The target is a bacterial GrpB family protein: MQHITVVPYDPAWSGLYEAEAQAIAGVLGQRLTAIHHIGSTAVPGLAAKPVIDIMPVVRAVTEADECRADFEALGYEYLGEFGIPGRRYLRKGGDEWTHQMHIFASDDVHAIARHLAVRDYLRAHPARAAAYGALKLELAARFPYDIDGYCDGKDAFVGALERDALEWRAACDLKNGSNKA

The starting nanobody, numbered sequentially rather than by an antibody scheme: QVQLQESGGGLVQAGGSLRLSCAASGRLRYVYDMGWFRQAPGKEREFVATIDLRTGSTYYTDSVKGRFTISRDNAKNTVYLQMNSLKPDDTAVYYCAAFYGLSPVSPDYLPLEYWGQGTQVTVSS

The two are predicted to dock like this:
């Protein structure tokens, strides 16, 4: 029976990300075009499940497949798409996993933008991040073993959050003019 | 809640075949993947195979590629593991798992998991 755990933000999470990102960059080498801390642990002040989500961006995901043995030597399970087309999903830590990796190709611009937009939006909107954290803490306390109840309680908030983040990112891009041809 | 019921385990001689079944019941709205894991005595649980319930895409660990096939019957909410050319090293308790979460575009992609009770597979030499 899986217990839903949400804890207050821990400032050590950024250091855990940096250390693991360095190891991942060592495995991927020249295949790596960018690497990002994503998910709730990437947002200061946001209560989260204490699992570090990492998004390496590679030229092609088939190049990441070449590194499977090296990732397994770091303790990762290499699980392929695992429900998201075009992703390579990896996790580390056995029954109490500590890190998840979401590898995307650099031309999968939509998937990359969605993850970054949500992270950056929450970083820029601390009141919204606090509201999300409070909701997660409340739902975890109310539904510690009821995954359906937990997901149902989050579904509308998460949907609205993503829409707002994408609109905010698009508005920021237009203001900067950096994407004009 | 999701409940998983495995069946089809047993004793088989090396080179033989078994077919495992996993019937899922309950609320499946947020289940996006199902798969098989195994645990031999004194070893950590290891990944065997998964299938995406929406697309049918499959993924296998290297040691079972070409010998094992995962498939689905969405009408019965059941996933199968056809295990051919079995080896003594395949001896383990086999667990079905269902992977649960919000949309693939969710900013919080923490997979939540349901596990079956396990079914024993024993391959004698």
């Amino acid at each position: 029976m899986q217990h839903i755990t949400v804890v207050p933000y821990d400032p050590a999470w950024s250091g855990l990300y940096e250390a693991e990102a360095q190891a991942i960059a060592g495995v991927l080498g020249q295949r790596l075009t960018a690497i990002h801390h994503i998910g709730s642990t990437a947002v200061p002040g946001l209560a989260a499940k204490p699992v570090i989500d990492i998004m390496p961006v590679v030229r092609a995901v088939t190049e990441a497949d070449e590194c499977r043995a090296d990732f397994e030597a770091l303790g990762y399970e290499y699980l392929g798409e695992f429900g998201i087309p075009g992703r390579r999903y990896l996790r580390k830590g056995g029954d109490e996993w500590t890190h998840q990796m979401h590898i995307f190709a650099s031309d999968d611009v939509h998937a990359i933008a969605r993850h970054l937009a949500v992270r950056d939006y929450l970083r820029a909107h601390p009141a919204r991040a606090a509201a999300y954290g409070a909701l997660k803490l409340e739902l975890a306390a109310r539904f510690p073993y009821d995954i359906d109840g937990y997901c149902d309680g989050k579904d509308a908030f998460v949907g609205a959050l993503e829409r707002d983040a994408l609109e905010w990112r698009a508005a920021c891009d237009l203001k900067n003019g950096s994407n004009k041809a | 809640q999701v409940q998983l019921q495995e069946s089809g385990g047993g004793l088989v001689q090396a080179g033989g075949s078994l077919r495992l079944s996993c019937a899922a019941s309950g609320r499946l709205r947020y289940v996006y993947d199902m798969g098989w894991f195994r645990q031999a005595p004194g070893k950590e649980r290891e990944f065997v195979a998964t299938i995406d319930l929406r697309t049918g895409s499959t993924y296998y660990t290297d040691s079972v590629k070409g010998r094992f096939t995962i498939s689905r019957d969405n009408a019965k909410n059941t996933v199968y593991l056809q295990m051919n050319s079995l080896k003594p090293d395949d001896t383990a308790v086999y667990y079905c798992a269902a992977f649960y979460g919000l949309s693939p575009v969710s900013p919080d992609y923490l997979p939540l998991e349901y596990w079956g009770q396990g079914t024993q597979v024993t391959v004698s030499s």

All structures and binding outcomes here come from computed models of the complex, not from measurements.

Q: Binder Tyr59, in CDR2, hydrogen-bonds to target Arg68 and rests against Arg68, Tyr78, Leu79 and Gly80. What does p.Tyr59Asn do?

A: Predicted binding is about the same, so the starting design remains the reference, the design on which each mutant is built and against which it is compared. Asn59 hydrogen-bonds to the backbone of target Leu79 and touches Gly80. The salt bridges from binder Arg45 to target Asp95 and from binder Asp62 to target Arg68 disappear. The new hydrogen bond may offset these losses and the missing ring.

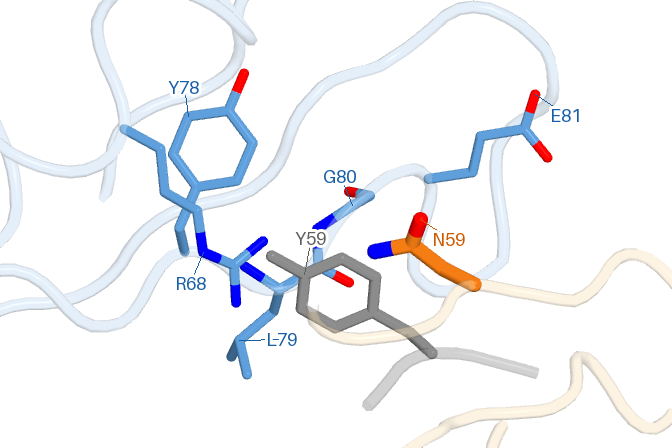
The site of p.Tyr59Asn, with the old side chain in gray, the new one in orange, and target Arg68 and Tyr78 to Glu81 in blue. These views use one predicted model apiece and draw its polar contacts as dashes; the discussion ignores those that don't recur across predictions.

Q: Binder Tyr32, in CDR1, lies against target Phe82, while Tyr59 meets target Arg68 and Tyr78 to Gly80. How does p.Tyr32Phe + p.Tyr59Ile fare?

A: It ranks worse, and the complex is too uncertain for its contacts to be read. Both mutations remove a hydroxyl, and isoleucine cannot form the side-chain hydrogen bonds that tyrosine and asparagine make at 59. That may matter, but either mutation could be responsible.

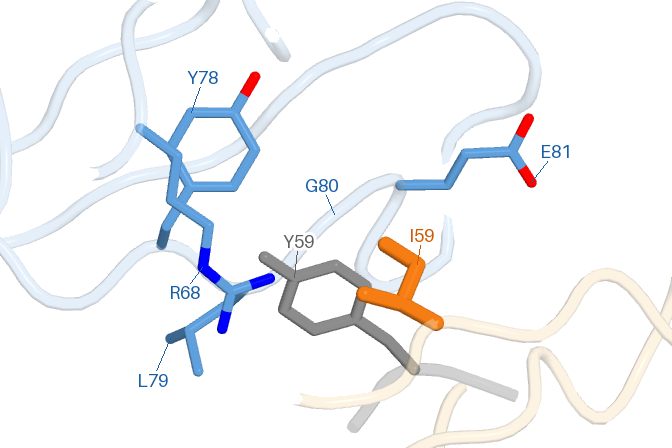
The p.Tyr59Ile mutation beside target Arg68, Tyr78, Leu79 and Gly80.

Q: What if p.Tyr59Lys puts a flexible, positive side chain in place of the ring that contacts target Arg68 and Tyr78 to Gly80?

A: The modelled interaction gets weaker, and the nanobody cannot be placed reliably. A plausible cause is repulsion between the lysine and target Arg68, added to the loss of the ring's packing.

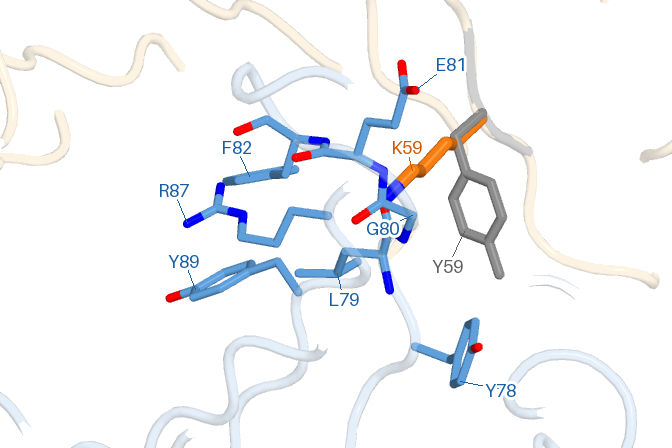
The p.Tyr59Lys mutant laid onto the reference pose, with target Tyr78 to Phe82, Arg87 and Tyr89.

Q: In CDR3, binder Glu113 forms a salt bridge with target Arg91, leans on Trp97 and hydrogen-bonds through its backbone to Gln2. What is the effect of p.Glu113Ser?

A: The predicted effect is negative, with no dependable binding geometry. Serine could keep a backbone hydrogen bond, but it is short and neutral, so losing the charge pair with target Arg91 is the likely cost.

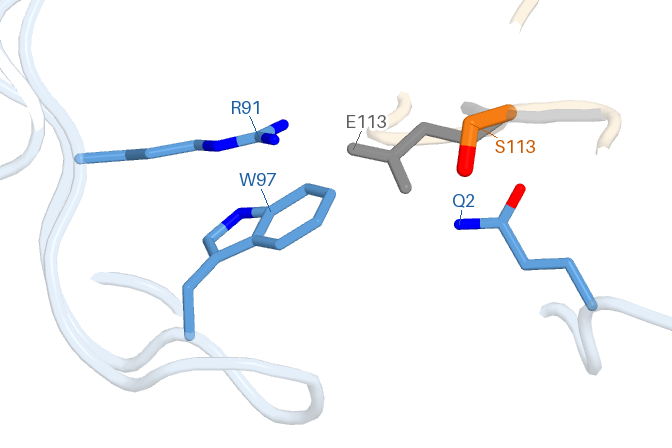
The p.Glu113Ser mutant superimposed on the reference pose, near target Gln2, Arg91 and Trp97.

Q: Binder Pro107, in CDR3, touches Val118 on a target helix. How does p.Pro107Trp compare?

A: Predicted binding is stronger, and this mutant becomes the reference. Trp107 keeps the contact with target Val118 and also reaches Leu122, Tyr132, Val158, Leu161 and Glu162. The broad indole ring probably fills a largely hydrophobic site among the helices that proline is too small to occupy. Nearby, binder Pro111 gains contact with target Lys49 and binder Leu112 with target Ile4, while binder Leu110 leaves target Val51.

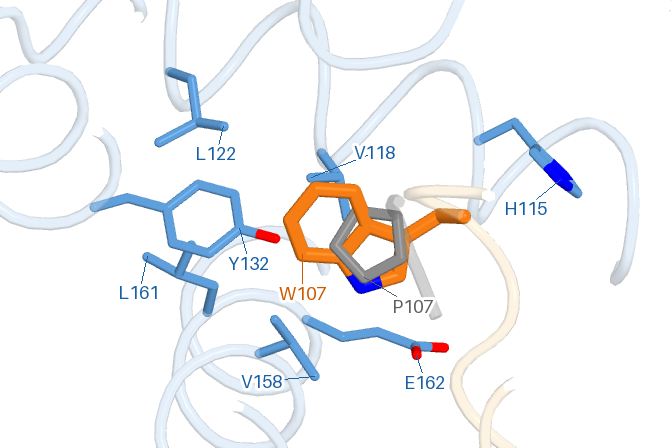
The p.Pro107Trp mutation among target Val118, Leu122, Tyr132, Val158, Leu161 and Glu162.

Q: Binder Tyr100, also in CDR3, sits against target Ile147. What follows from p.Tyr100Gly?

A: The mutant ranks worse than the Trp107 reference, and its placement is uncertain. Glycine leaves no side chain to meet Ile147 and may also make the loop too flexible to hold its shape.

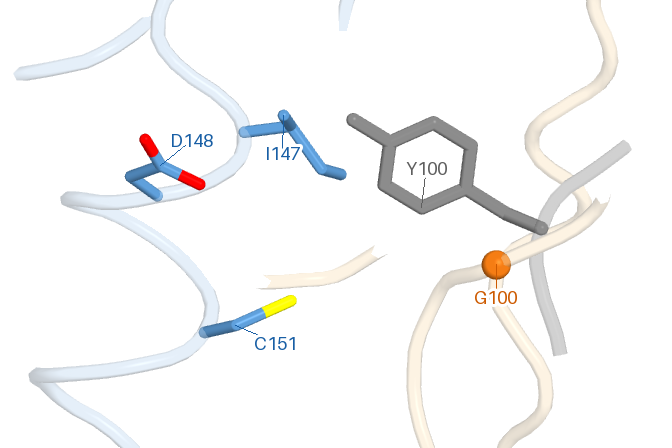
The p.Tyr100Gly mutation with target Ile147, Asp148 and Cys151.

Q: Binder Arg54, in CDR2, only grazes target Gly83, and Tyr100 contacts target Ile147. Where does p.Arg54Tyr + p.Tyr100Asn rank?

A: It ranks far worse and yields no trustworthy arrangement of the complex. Polar asparagine may be a poor partner for Ile147, or a rigid ring at 54 may fit badly beside the target loop. This mutant cannot separate the two possibilities.

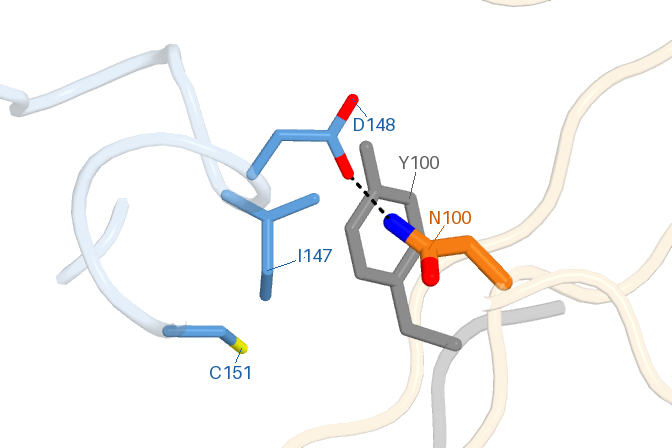
The p.Tyr100Asn mutation next to target Ile147, Asp148 and Cys151.

Q: Binder Arg29, in CDR1, forms a salt bridge with target Asp155, and Ser106, in CDR3, lightly brushes target Arg114 and His115. What happens with p.Arg29Tyr + p.Ser106Tyr?

A: Predicted binding is much weaker, and no new contacts can be assigned with confidence. One mutation removes a charge suited to an acidic helix, while the other may crowd the target with a large ring. Either or both could explain the drop.

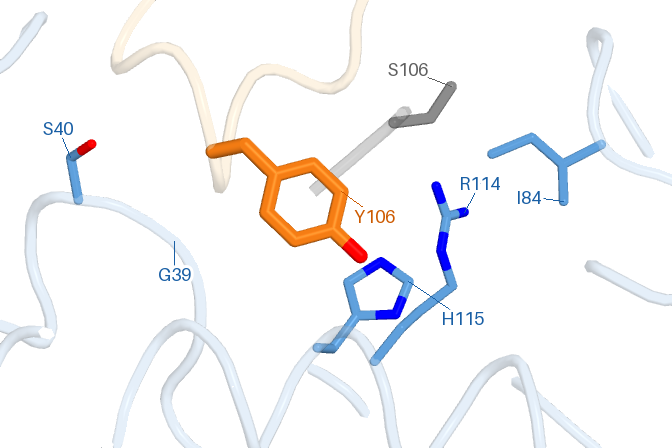
The p.Ser106Tyr mutation overlaid on the reference pose, with target Gly39, Ser40, Ile84, Arg114 and His115.

Q: Binder Leu112, in CDR3, nestles against target Gln2, Ile4 and Ile147. What does p.Leu112Tyr do?

A: The modelled interaction gets stronger, and Tyr112 joins Trp107 in the reference. Tyrosine keeps leucine's partners and adds target Lys49, which suggests that the longer aromatic side chain covers this partly nonpolar, partly polar patch more fully. The gain comes despite costs elsewhere. Binder Trp107 loses touch with target Leu122, binder Asp108 loses its hydrogen bond to target Tyr132, and binder Arg45 comes near the similarly charged target Arg91.

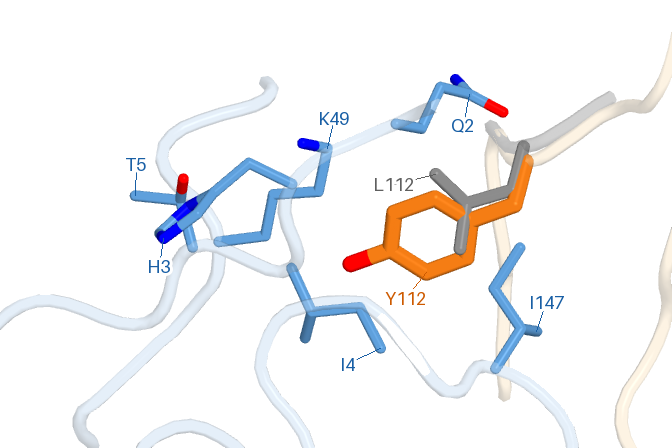
The p.Leu112Tyr mutation with target Gln2 to Thr5, Lys49 and Ile147.

Q: In this reference, binder Tyr100 touches target Ile147 and Asp148 and hydrogen-bonds to the latter. How does p.Tyr100Ala fare?

A: Predicted binding is essentially unchanged, and the reference keeps tyrosine. Ala100 still touches Ile147 but gives up Asp148. Among other shifts, binder Trp107 regains target Leu122 and binder Tyr112 loses target Lys49. The ring thus seems dispensable. Unlike glycine, tried in the earlier reference, alanine may offer just enough nonpolar contact and backbone restraint.

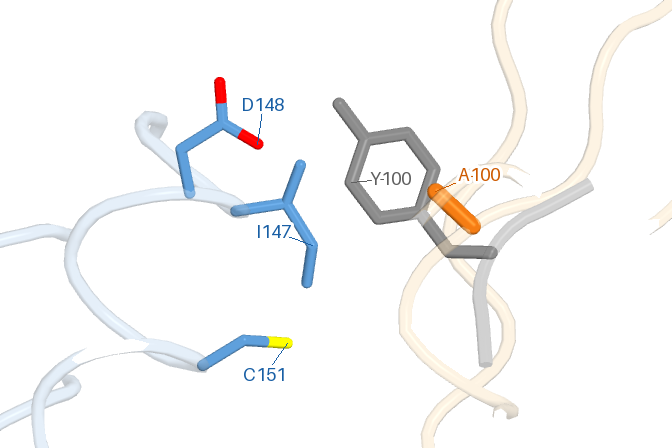
The p.Tyr100Ala mutation facing target Ile147, Asp148 and Cys151.

Q: Binder Asp33, in CDR1, contacts target Phe82 and hydrogen-bonds to the Gly83 backbone, while binder Tyr59 now lies along target Tyr78 to Gly80. What is the effect of p.Asp33Glu + p.Tyr59Met?

A: The predicted effect is negative. Glu33 preserves aspartate's contacts, and binder Asp108 recovers its bond to target Tyr132, but Met59 only skims target Leu79. Methionine supplies neither tyrosine's packing nor asparagine's hydrogen bond, which could explain the result, although a cost from the longer Glu33 cannot be excluded.

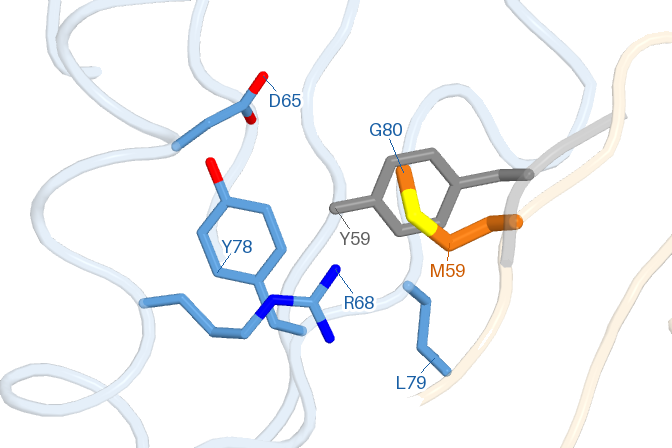
The p.Tyr59Met mutation near target Asp65, Arg68 and Tyr78 to Gly80.

Q: Binder Arg27, in CDR1, rests on target Asp148 and forms a salt bridge with Asp152. How does p.Arg27Ile compare?

A: It ranks worse. Ile27 finds no lasting contact with the target, and the neighbouring salt bridge from binder Arg29 to target Asp155 also goes, as does the backbone hydrogen bond from binder Ser106 to target His115. A short hydrocarbon side chain apparently lacks the reach and charge that this acidic helix calls for.

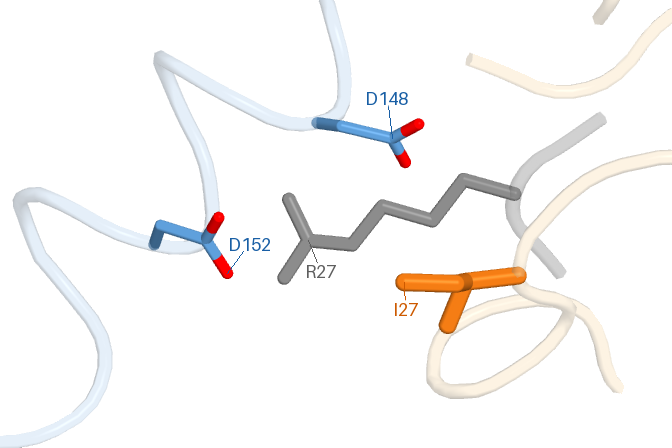
The p.Arg27Ile mutation opposite target Asp148 and Asp152.

Q: In CDR3, binder Leu110 makes glancing contact with target Tyr150, Cys151 and Lys154, and binder Tyr112 covers target Gln2, Ile4, Lys49 and Ile147. What comes of p.Leu110Tyr + p.Tyr112Asp?

A: The modelled interaction gets much weaker, and the nanobody shifts on the target. Tyr110 takes over the patch that Tyr112 held, also touching target Thr5 and Tyr150 and hydrogen-bonding to the Thr5 backbone. Asp112 scarcely reaches Gln2 and Ile147, and binder Asp33 loses target Phe82 and Gly83. A carboxylate probably suits the isoleucines poorly, but the ring at 110 could also drive the shift. New contacts at one position need not improve the whole interface.

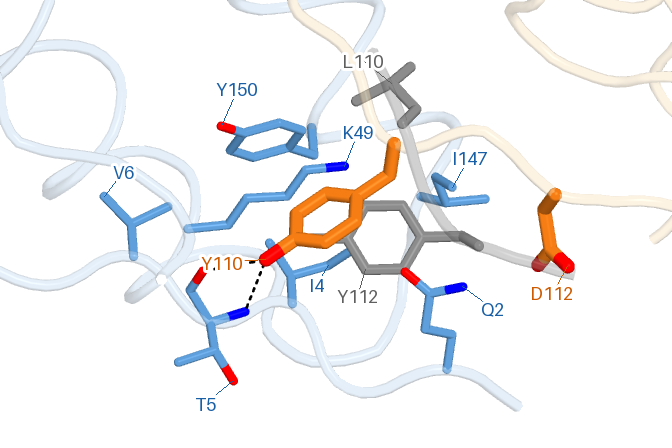
The p.Leu110Tyr + p.Tyr112Asp mutations with target Gln2, Ile4, Thr5, Lys49, Ile147 and Tyr150.

Q: Binder Tyr100 lies against target Ile147 and Asp148, with a hydrogen bond to Asp148. What does p.Tyr100Trp do?

A: Predicted binding is weaker. Trp100 touches target Ile147 and Cys151 but no longer Asp148. Binder Gln1, Trp107 and Tyr112 lose contacts with target Tyr145, Glu162 and Lys49, respectively. Since alanine gives up Asp148 with no clear penalty, the likelier problem is that the bulky indole disturbs its surroundings.

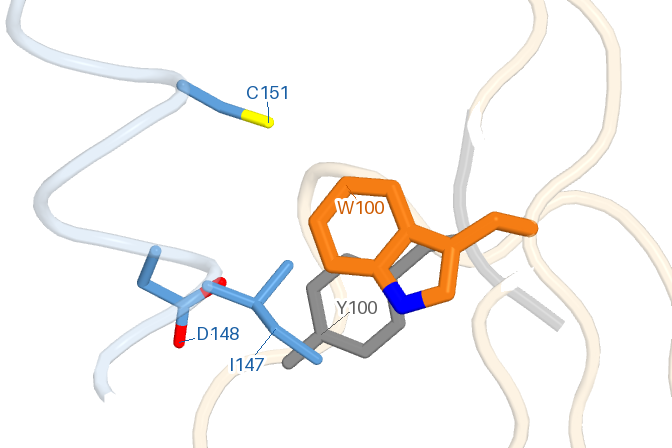
The p.Tyr100Trp mutation alongside target Ile147, Asp148 and Cys151.

Q: In CDR3, binder Val105 touches target Glu162, while binder Pro111 meets target Lys49 and makes a backbone hydrogen bond to Gln2. Where does p.Val105Arg + p.Pro111Ile rank?

A: It ranks better, and both mutations are carried forward. Arg105 hydrogen-bonds through its backbone to target Arg114, and Ile111 settles against target Trp97 and Gln100. Binder Trp107 regains target Leu122, and binder Asp108 gains hydrogen bonds to target Ser40 and Tyr132. Replacing the rigid proline may let the loop seat more snugly, but neither mutation is tested alone, and the contacts show no role for the new positive charge.

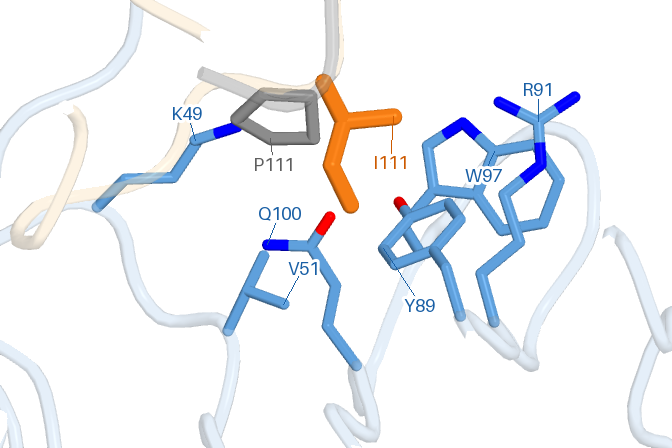
The p.Pro111Ile mutation among target Lys49, Val51, Tyr89, Arg91, Trp97 and Gln100.

The best design overall is p.Val105Arg + p.Pro107Trp + p.Pro111Ile + p.Leu112Tyr, which ranks far better than the start and has a confidently predicted interface: QVQLQESGGGLVQAGGSLRLSCAASGRLRYVYDMGWFRQAPGKEREFVATIDLRTGSTYYTDSVKGRFTISRDNAKNTVYLQMNSLKPDDTAVYYCAAFYGLSPRSWDYLIYEYWGQGTQVTVSS

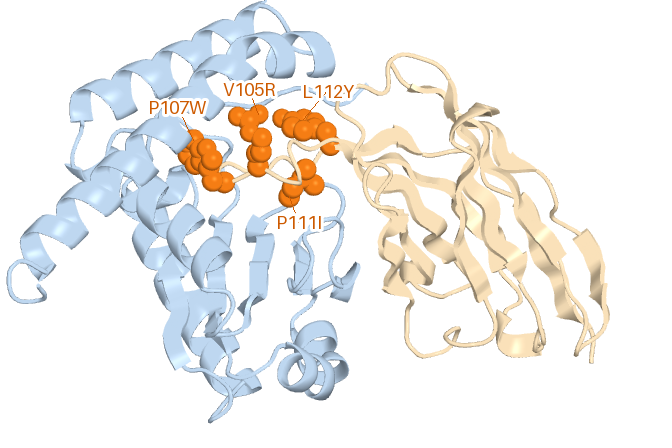
The whole final complex, with the target in pale blue, the binder in pale orange and the side chains that differ from the start as orange spheres.

Against this target, the predictions favor a CDR3 with large aromatic side chains in particular places: tryptophan at 107 for the hydrophobic site around target Val118, Tyr132 and Leu161, and tyrosine at 112 against target Gln2, Ile4 and Ile147. Binder Arg105 and Ile111 are favored as a pair. The models also favor matched charges, with binder Arg27 facing target Asp152 and binder Glu113 facing target Arg91. Binder Arg29 and Asp108 form salt bridges too, with the target's acidic helix and Lys136 respectively, though neither is tested in isolation.

At binder position 59, the predictions accept tyrosine or a hydrogen-bonding asparagine and disfavor lysine. At 100, they accept tyrosine or alanine against target Ile147 and disfavor glycine and tryptophan. Isoleucine or methionine at 59, asparagine at 100, tyrosine at 106 and aspartate at 112 are also suspect, although each shares the blame with a partner mutation. Overall, the predictions favor adding bulk only where the target has room for it, while keeping the charges at 27 and 113.